# Antibody Fv design against a HigA family antidote protein

The target was an addiction module antidote protein of the HigA family, from Yersiniaceae.

Target sequence: MSVQHPGEVIQAAVEASGLTLRQVGEKVGISHATLSRLINKKAQLTAEAAVKLGGFCNETPLALLSIQNRYDLAQIMGDDAQI

Starting Fv, numbered sequentially along each chain: VH: EVQLVQSGAEVKKPGASVKVSCKASGYDSTSYFFYWVRQAPGQGLEWIGEIFEADGETNFNEKFKSRATLTVDTSTSTAYLELSSLRSEDTAVYYCARVFVLYYWGQGTLVTVSS VL: DIQMTQSPSSLSASVGDRVTITCKASQNVGNNLAWFQQKPGKAPKGLIRSASSLESGVPSRFSGSGSGTDFTLTISSLQPEDFATYYCQQDDRTRNTFGQGTKVEIK

Co-folded model of the target and the binder:
């Protein structure tokens, strides 16, 4: 099973919305710079960001954080990181 | 439509510095990273570092950290790499790339370091 | 730091051959792996991102697979324009690392 960064989920939601990163940022309360870093896998998803992005991504905040946690655990434990 | 145009080839002596520019056009956004990658003759690609256009934050390959300076002029969408204390092994083609998911590459800048 | 090791370093093949190139990461990178093609005197060109997603305009004979630490680029039926050097790349958070490259030459 492929281990995914939450930035891929965020990118898909942005593409589906047809909005620019600045417009999405204004809608969810996150700067476009932070969104760009998340999408490009340059930043970790925080709990605060997960709360702000959940509805936009059609995901619960916990689901988004779980994706981040699985990604982080895979870096340390390898492909056997199950939660 | 996105185009990156790099400055022309340079010939430098050991100990000098070089500054390579990379001008991006075809859009108006600061949501992109500029990456710098070099390739010595007959060798593979080597990542030097990156700069985030929106806030100027940089990350470097540890090998270059003490000698490389990355800057960006957001008003002209132009990124710069300055590499100091040049040595003959720094002879390479230097590429910039502009990255938001997809890579758009410059044409490369040959830097030759010789006596 | 994450190190990317490609195999083989070079190979000779004929038009129509199936070509397989592997890339091993020194630690788990999930699916965060890209493949690039480079021809002499040219900048690299993106082929595949996220381990298996073909970039726009890339012929379907190219495919990528793998996750974690072991990845493969496959060219199902090599064409004359595919003779080039191929690089894998990991690009995650604060580090970006290319493999050493695989040169595909005409037999």
């Amino acid at each position: 099973m492929s281990v995914q960064h939450p930035g891929e989920v965020i990118q898909a939601a942005v593409e589906a919305s047809g909005l620019t990163l600045r417009q999405v940022g204004e809608k969810v309360g996150i700067s476009h710079a932070t969104l760009s870093r998340l999408i490009n896998k340059k930043a970790q998803l925080t709990a605060e960001a997960a709360v702000k992005l959940g509805g936009f991504c059609n995901e619960t905040p916990l689901a988004l954080l779980s994706i981040q946690n699985r990604y982080d655990l895979a870096q340390i434990m390898g492909d056997d990181a199950q939660i | 439509e996105v185009q990156l145009v790099q400055s022309g080839a340079e010939v430098k002596k050991p100990g000098a510095s070089v500054k390579v520019s990379c001008k991006a056009s075809g859009y108006d956004s600061t949501s992109y990273f500029f990456y710098w990658v070099r390739q010595a003759p007959g060798q593979g690609l080597e990542w030097i570092g990156e700069i985030f256009e929106a806030d100027g934050e940089t990350n470097f390959n540890e090998k270059f950290k003490s000698r490389a300076t990355l800057t960006v002029d957001t008003s002209t969408s132009t990124a710069y790499l300055e590499l100091s204390s040049l040595r003959s092994e720094d002879t390479a083609v230097y590429y910039c790339a502009r990255v938001f998911v997809l890579y758009y590459w410059g044409q490369g800048t040959l830097v030759t370091v010789s006596s | 730091d994450i190190q990317m090791t490609q195999s083989p370093s070079s190979l000779s093949a004929s038009v129509g051959d199936r070509v397989t190139i592997t890339c091993k990461a020194s630690q788990n990178v999930g699916n965060n792996l890209a493949w690039f093609q480079q021809k002499p005197g040219k900048a690299p060109k993106g082929l595949i991102r996220s381990a298996s997603s073909l970039e726009s305009g890339v012929p379907s004979r190219f495919s990528g697979s793998g996750s974690g630490t072991d990845f493969t680029l496959t060219i199902s039926s090599l064409q004359p324009e595919d003779f080039a050097t191929y690089y894998c790349q990991q690009d995650d958070r604060t580090r970006n690392t290319f493999g050493q490259g695989t040169k595909v030459e005409i037999k």

All structures and effects on binding here are computed predictions, plausible guesses rather than measurements.

## Light G30S + light R49F

The first mutant combined light G30S in CDR-L1 with light R49F in the framework. The glycine had only grazed target V3, and the arginine had only grazed target Q11.

With this pair, engagement with the target was predicted to be severely impaired, and the starting design remained the running best. The mutant could not be placed reliably on the target. Such faint original contacts did not explain the loss, and neither substitution could be blamed alone.

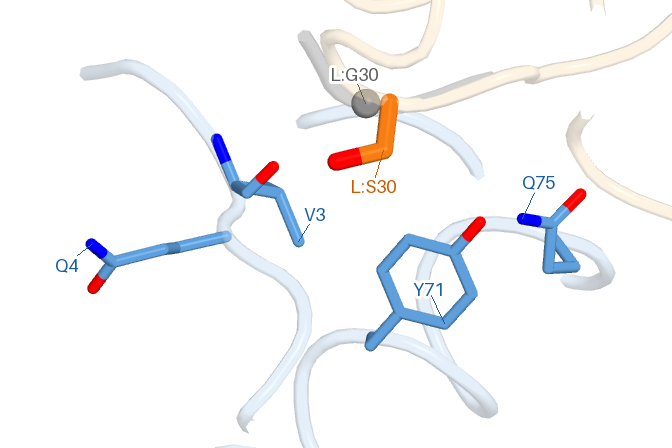
Light G30S laid onto the starting design's pose near target V3, Q4, Y71 and Q75, with the old side chain gray, the new one orange and target residues blue. Here and below, any dashes link polar atoms that lie close in one sampled model; the text follows the consensus of the predictions, so the two can differ.

## Light G30V

Light G30V put a small, branched hydrophobic side chain in place of the glycine that skimmed target V3.

Carrying it, the Fv was predicted to be a much stronger binder, and it became the running best. The valine packed against target V3, Y71, A74 and Q75. Light S50 gained a hydrogen bond to target K41, while light N28 lost its backbone hydrogen bond to target Q75. The valine probably filled a partly nonpolar space that glycine had left empty.

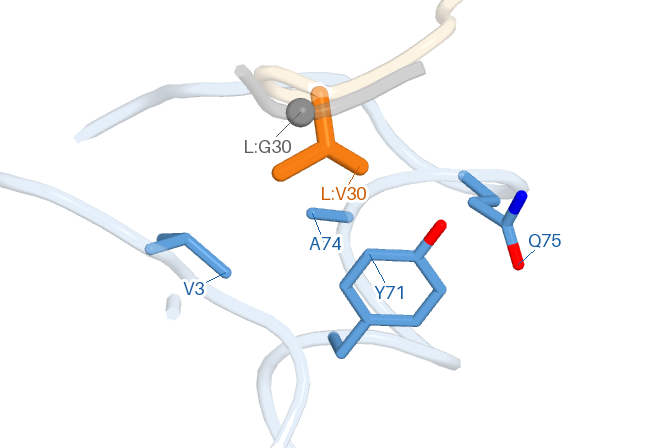
Light G30V with target V3, Y71, A74 and Q75.

## Heavy D55W

Heavy D55W replaced a CDR-H2 aspartate that formed a salt bridge with target R37.

Grafting it onto the running best loosened the predicted grip, so it was dropped. The tryptophan lay against target R37, but the salt bridge was gone. Heavy F100 also lost its packing on target S36, and the hydrogen bonds from heavy V101 to target N40 and from light R93 to target Q44 disappeared. Aromatic rings can pair well with arginine, but here a negative charge seemed the better partner.

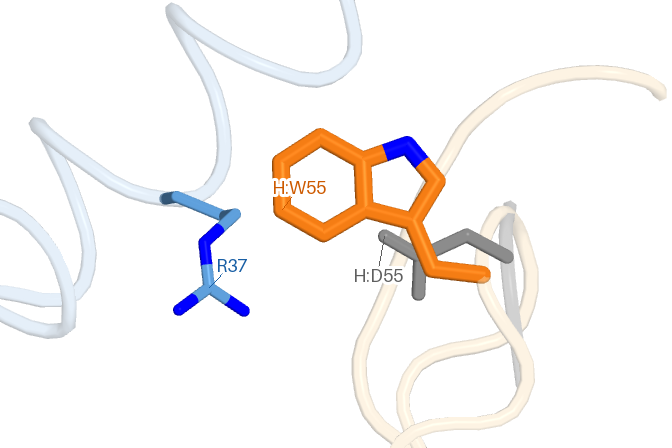
Heavy D55W with target R37.

## Light D91N

Light D91N swapped a CDR-L3 aspartate, salt-bridged to target K42, for an amide of nearly the same shape.

The substitution was a predicted loss for binding and was not kept. The asparagine still reached target K42, though only with a hydrogen bond, and light R93 lost its contacts with target Q44. Since the shape hardly changed, the charge was most likely what mattered.

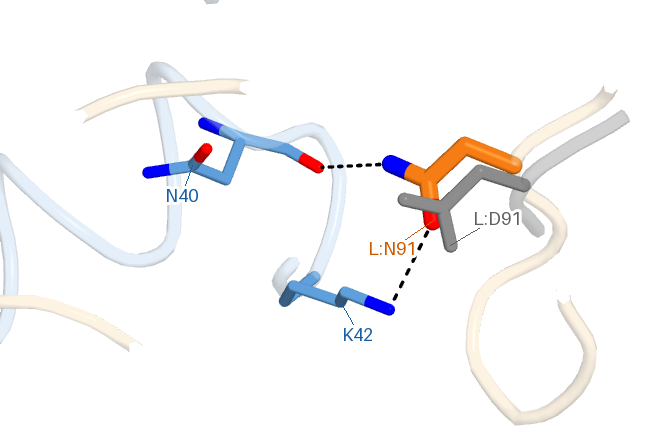
Light D91N with target N40 and K42.

## Heavy V101L + light D92Q + light R93L

This mutant altered both CDR3 loops. Heavy V101 had packed against target Q11 and made a backbone hydrogen bond to target N40. Light D92 had a backbone hydrogen bond to target K42, while light R93 rested against target K42 and Q44 and hydrogen-bonded to the latter.

With all three substitutions, engagement was predicted to be roughly preserved, and the running best stayed as it was. Heavy L101 packed on target Q11 and E15, with a backbone hydrogen bond to Q11. Light Q92 only brushed target Q75, and light L93 made a backbone hydrogen bond to target K42. Elsewhere, light N28 bonded to the backbone of target Q75, but heavy Y35 let go of target K42 and heavy F100 of target S36. The gains and losses may simply have cancelled.

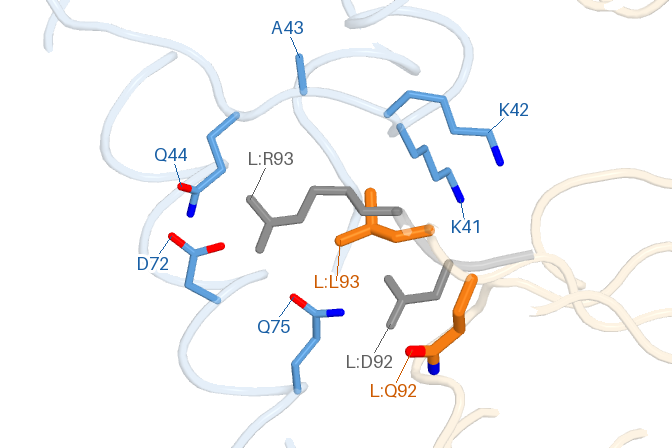
Light R93L + light D92Q with target K41, K42, A43, Q44, D72 and Q75.

## Heavy V101S + light N31W

Heavy V101S shrank the CDR-H3 residue that touched target Q11 and N40. Light N31W put a bulky ring in place of a CDR-L1 asparagine that hydrogen-bonded to target E8.

Carrying both, the Fv was probably a far weaker binder than the running best, and the pair was discarded. No dependable bound arrangement emerged. Serine may have offered too little packing surface, or tryptophan may have crowded a polar site, but this mutant could not separate the two.

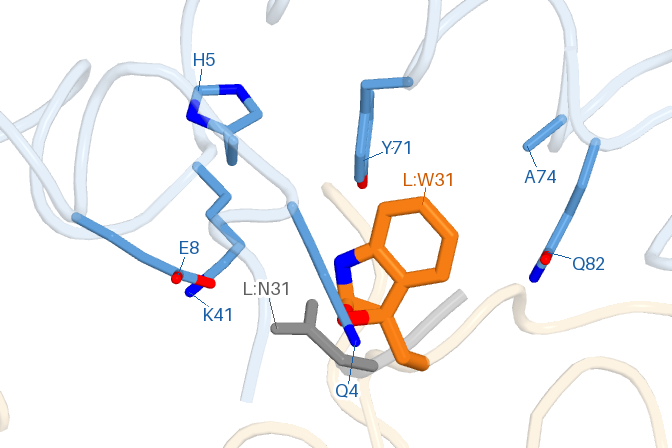
Light N31W with target Q4, H5, E8, K41, Y71, A74 and Q82.

## Heavy S29D + light N32D

These substitutions added a negative charge to each CDR1 loop. Heavy S29 had a backbone hydrogen bond to target R22, and light N32 was only in marginal contact with target K41 and Y71.

Grafting them on improved the predicted grip, giving a new running best. Heavy D29 formed a salt bridge with target R22. Light D32 formed one with target K41, and both packed against and hydrogen-bonded to target Y71. Matching basic target residues with acids was the likely benefit, although each aspartate's share was unresolved.

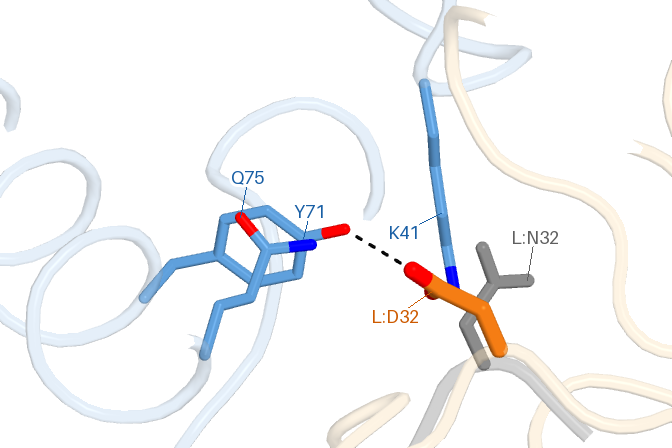
Light N32D with target K41, Y71 and Q75.

## Heavy V101F + light D92N

Heavy V101F enlarged a residue whose contact was now a backbone hydrogen bond to target N40. Light D92N removed the charge from a residue with a backbone hydrogen bond to target K42.

The pair was a predicted gain for binding and was carried forward. Heavy F101 packed against target Q11 and E15, and light N92 hydrogen-bonded to target Q75. Light N28 and N31 gained hydrogen bonds to the backbone of target Q75 and V3, respectively. Heavy Y35 lost its bond to target K42, and packing was lost between heavy F100 and target S36 and between light N28 and target Q75.

The ring may have covered the target helix more fully than smaller side chains did. However, leucine had reached the same residues without a net gain, and heavy position 101 was never changed alone.

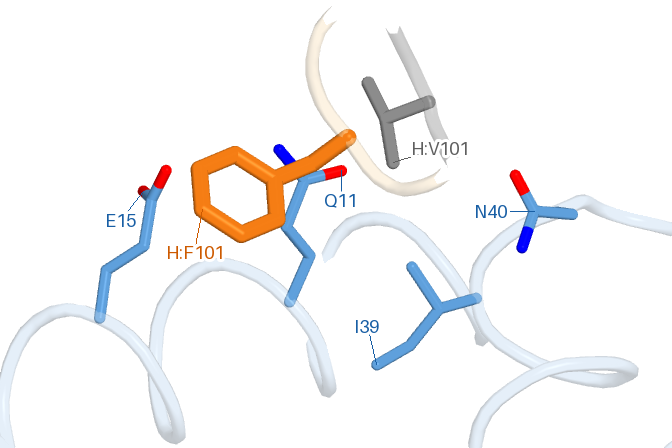
Heavy V101F with target Q11, E15, I39 and N40.

## Heavy Y32S + heavy F33Y + heavy F100L

In CDR-H1, heavy Y32 had only skimmed target S36, while heavy F33 packed against target R37, N40 and K42. In CDR-H3, heavy F100 sat against target L21 and I39.

With these three substitutions, engagement was predicted to be enhanced, and the mutant became the running best. Heavy S32 stayed at the fringe of target S36. Heavy Y33 kept the ring's packing and added a hydrogen bond to target R37, while heavy L100 packed on target L21 and S36. Heavy D28 and S31 also settled against target T20 and A33, respectively. The tyrosine hydroxyl was a plausible contributor, but the gain belonged to the set.

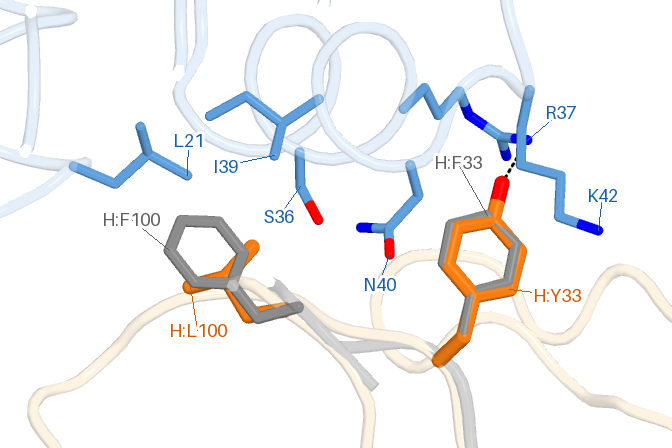
Heavy F33Y + heavy F100L with target L21, S36, R37, I39, N40 and K42.

## Heavy E50Q + heavy F52Y + light D91Y

Heavy E50 in CDR-H2 and light D91 had each been salt-bridged to target K42. Heavy F52, also in CDR-H2, had packed against target A33, S36 and R37.

Carrying the three substitutions, the Fv was expected to bind far more weakly, so none was kept. Heavy Q50 and light Y91 made only glancing contact with target K42. Heavy Y52 packed on target R37 and hydrogen-bonded to the backbone of target A33. Heavy S31 picked up target H32, but heavy D28, Y33 and L100 lost their packing on target T20, R37 and L21, respectively. Stripping the lysine of its acidic partners was the likeliest cause, in line with light D91N.

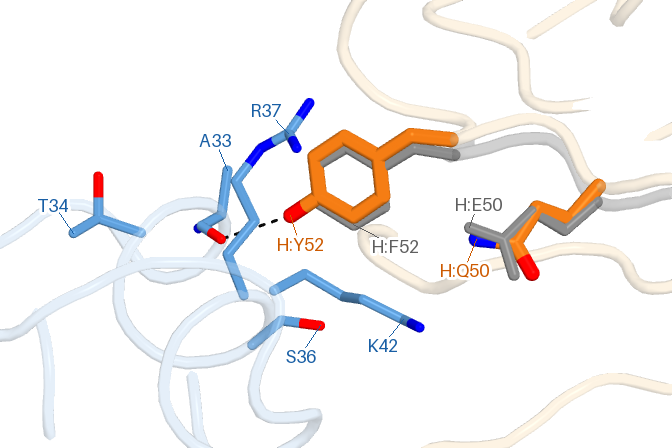
Heavy F52Y + heavy E50Q with target A33, T34, S36, R37 and K42.

## Heavy F52D + light D32Q + light R49Q

Heavy F52D replaced the ring lying on target A33, S36 and R37. Light D32Q neutralized the aspartate that held target K41 and Y71. Light R49Q changed a residue in faint contact with target Q11, I39 and N40.

Grafting these onto the running best greatly loosened the predicted grip, and they were set aside. The prediction settled on no trustworthy complex. Losing aromatic packing and a salt bridge together could account for that. Both mutants that altered light R49 fared badly, but each carried other substitutions, leaving its role open.

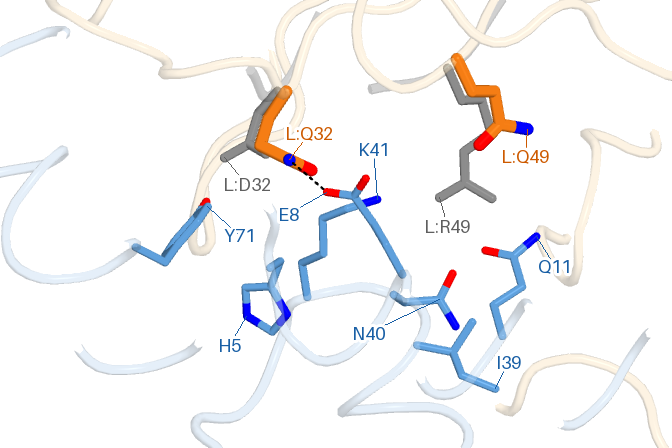
Light D32Q + light R49Q with target H5, E8, Q11, I39, N40, K41 and Y71.

## Light N31S + light S53Y

Light N31 had by now formed hydrogen bonds to target E8, K41 and the backbone of V3. Light S53, in CDR-L2, had only brushed target E8.

The pair was a large predicted loss for binding and was not retained. Light S31 merely grazed target V3, and light Y53 did the same to target E15. The salt bridge from light D91 to target K42 also went, as did the packing of heavy Y33 on target R37 and heavy F101 on target E15. Serine was probably too short to maintain the asparagine's network, though the tyrosine may have contributed.

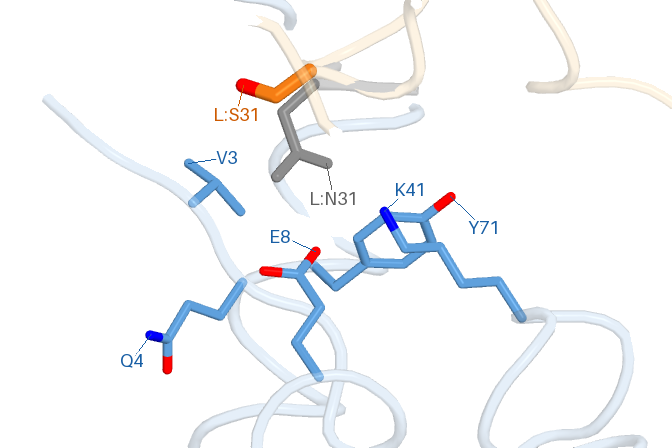
Light N31S with target V3, Q4, E8, K41 and Y71.

## Light D32T

Light D32T changed only the aspartate that was salt-bridged to target K41 and hydrogen-bonded to target Y71.

With threonine there, engagement was predicted to be badly impaired, and the aspartate stayed. The threonine still packed on both target residues but made neither polar interaction. Light R93 gained packing on target Q44, while heavy S31 lost it on target A33. Together with the asparagine and glutamine versions, this suggested that the site needed a carboxylate.

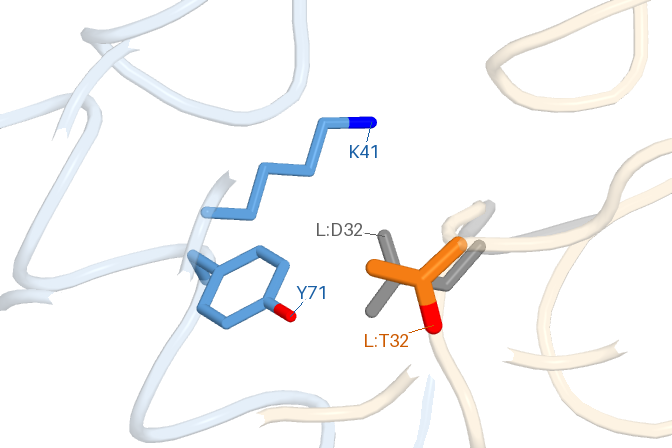
Light D32T with target K41 and Y71.

## Light N31D

Light N31D placed a negative charge on the residue that hydrogen-bonded to target V3, E8 and K41.

Carrying it, the Fv was probably a much weaker binder than the running best, so it was left out. The aspartate formed a salt bridge with target K41 and packed on target Q4, but it sat close to the like charge of target E8. Light V30 and S67 gained contacts with target Q4, and light N92 with target Y71. Meanwhile, light N28 lost target Q75 and G78, and light V30 lost target A74.

Repulsion and the loss of a hydrogen-bond donor likely outweighed the salt bridge. Asparagine can both donate and accept, which seemed to suit a spot between an acid and a base.

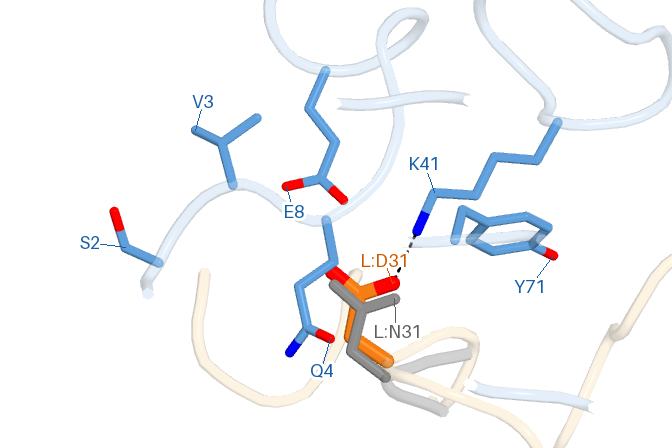
Light N31D with target S2, V3, Q4, E8, K41 and Y71.

## Heavy F34V + heavy A54Y

Heavy F34, in CDR-H1, had no consistent contact with the target. Heavy A54, in CDR-H2, had only skimmed target A33.

Grafting both substitutions onto the running best left the predicted grip about unchanged, and they were not adopted. Heavy V34 likewise made no lasting contact, while heavy Y54 packed against target H32 and A33. Heavy T30 gained a hydrogen bond to target R22, and heavy S31 moved from target A33 to H32. Heavy D28 lost target T20, and heavy E57 lost its salt bridge to target R37. The new contacts appeared to replace old ones without adding to them.

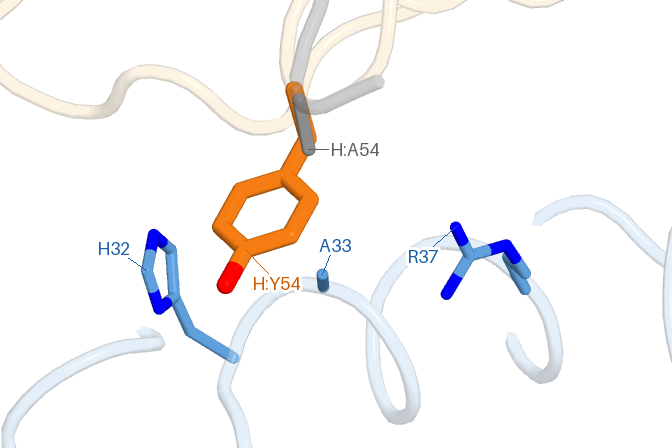
Heavy A54Y with target H32, A33 and R37.

## The resulting design

The best design overall carried heavy S29D + Y32S + F33Y + V101F + F100L and light G30V + N32D + D92N. It was predicted to bind far better than the starting Fv, with a confidently modelled interface.

Final sequence: VH: EVQLVQSGAEVKKPGASVKVSCKASGYDDTSSYFYWVRQAPGQGLEWIGEIFEADGETNFNEKFKSRATLTVDTSTSTAYLELSSLRSEDTAVYYCARVLFLYYWGQGTLVTVSS VL: DIQMTQSPSSLSASVGDRVTITCKASQNVVNDLAWFQQKPGKAPKGLIRSASSLESGVPSRFSGSGSGTDFTLTISSLQPEDFATYYCQQDNRTRNTFGQGTKVEIK

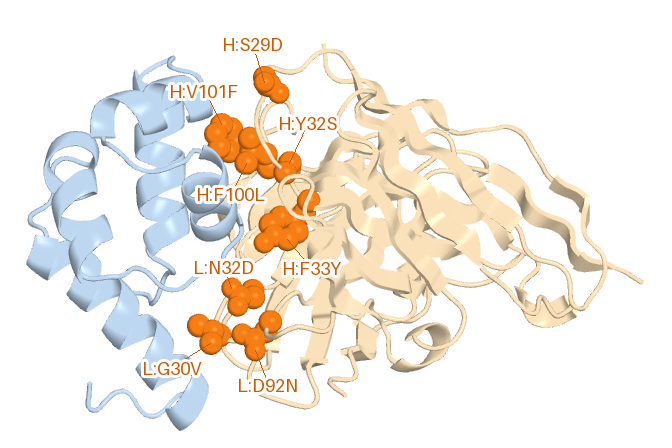
The whole final complex, with the target pale blue, the binder pale orange and the side chains that differ from the start as orange spheres.

## What the target wants from a binder

The predictions favored acids facing the target's basic residues: light D32 at target K41, heavy E50 and light D91 at target K42, and heavy D55 and E57 at target R37. Single substitutions supported light D32, light D91 and heavy D55. The salt bridge from heavy D29 to target R22 was less certain, as it was not among the final design's contacts.

Around these charges, the predictions favored well-fitted packing. The clearest case was a small hydrophobic residue, light V30, against target V3, Y71, A74 and Q75. With less direct evidence, they also favored aromatic rings at heavy 33 and 52 near target R37, leucine at heavy 100 against target L21 and S36, and phenylalanine at heavy 101 across target Q11, V14, E15 and I39. Neutral amides suited light 31, between target E8 and K41, and light 28 and 92, beside target Q75.

The changes to avoid were removing the acids at target K41, K42 or R37, and placing a negative charge next to target E8. Every mutant that replaced light N31 was predicted to bind far worse, and extra bulk at heavy 54 brought no evident benefit.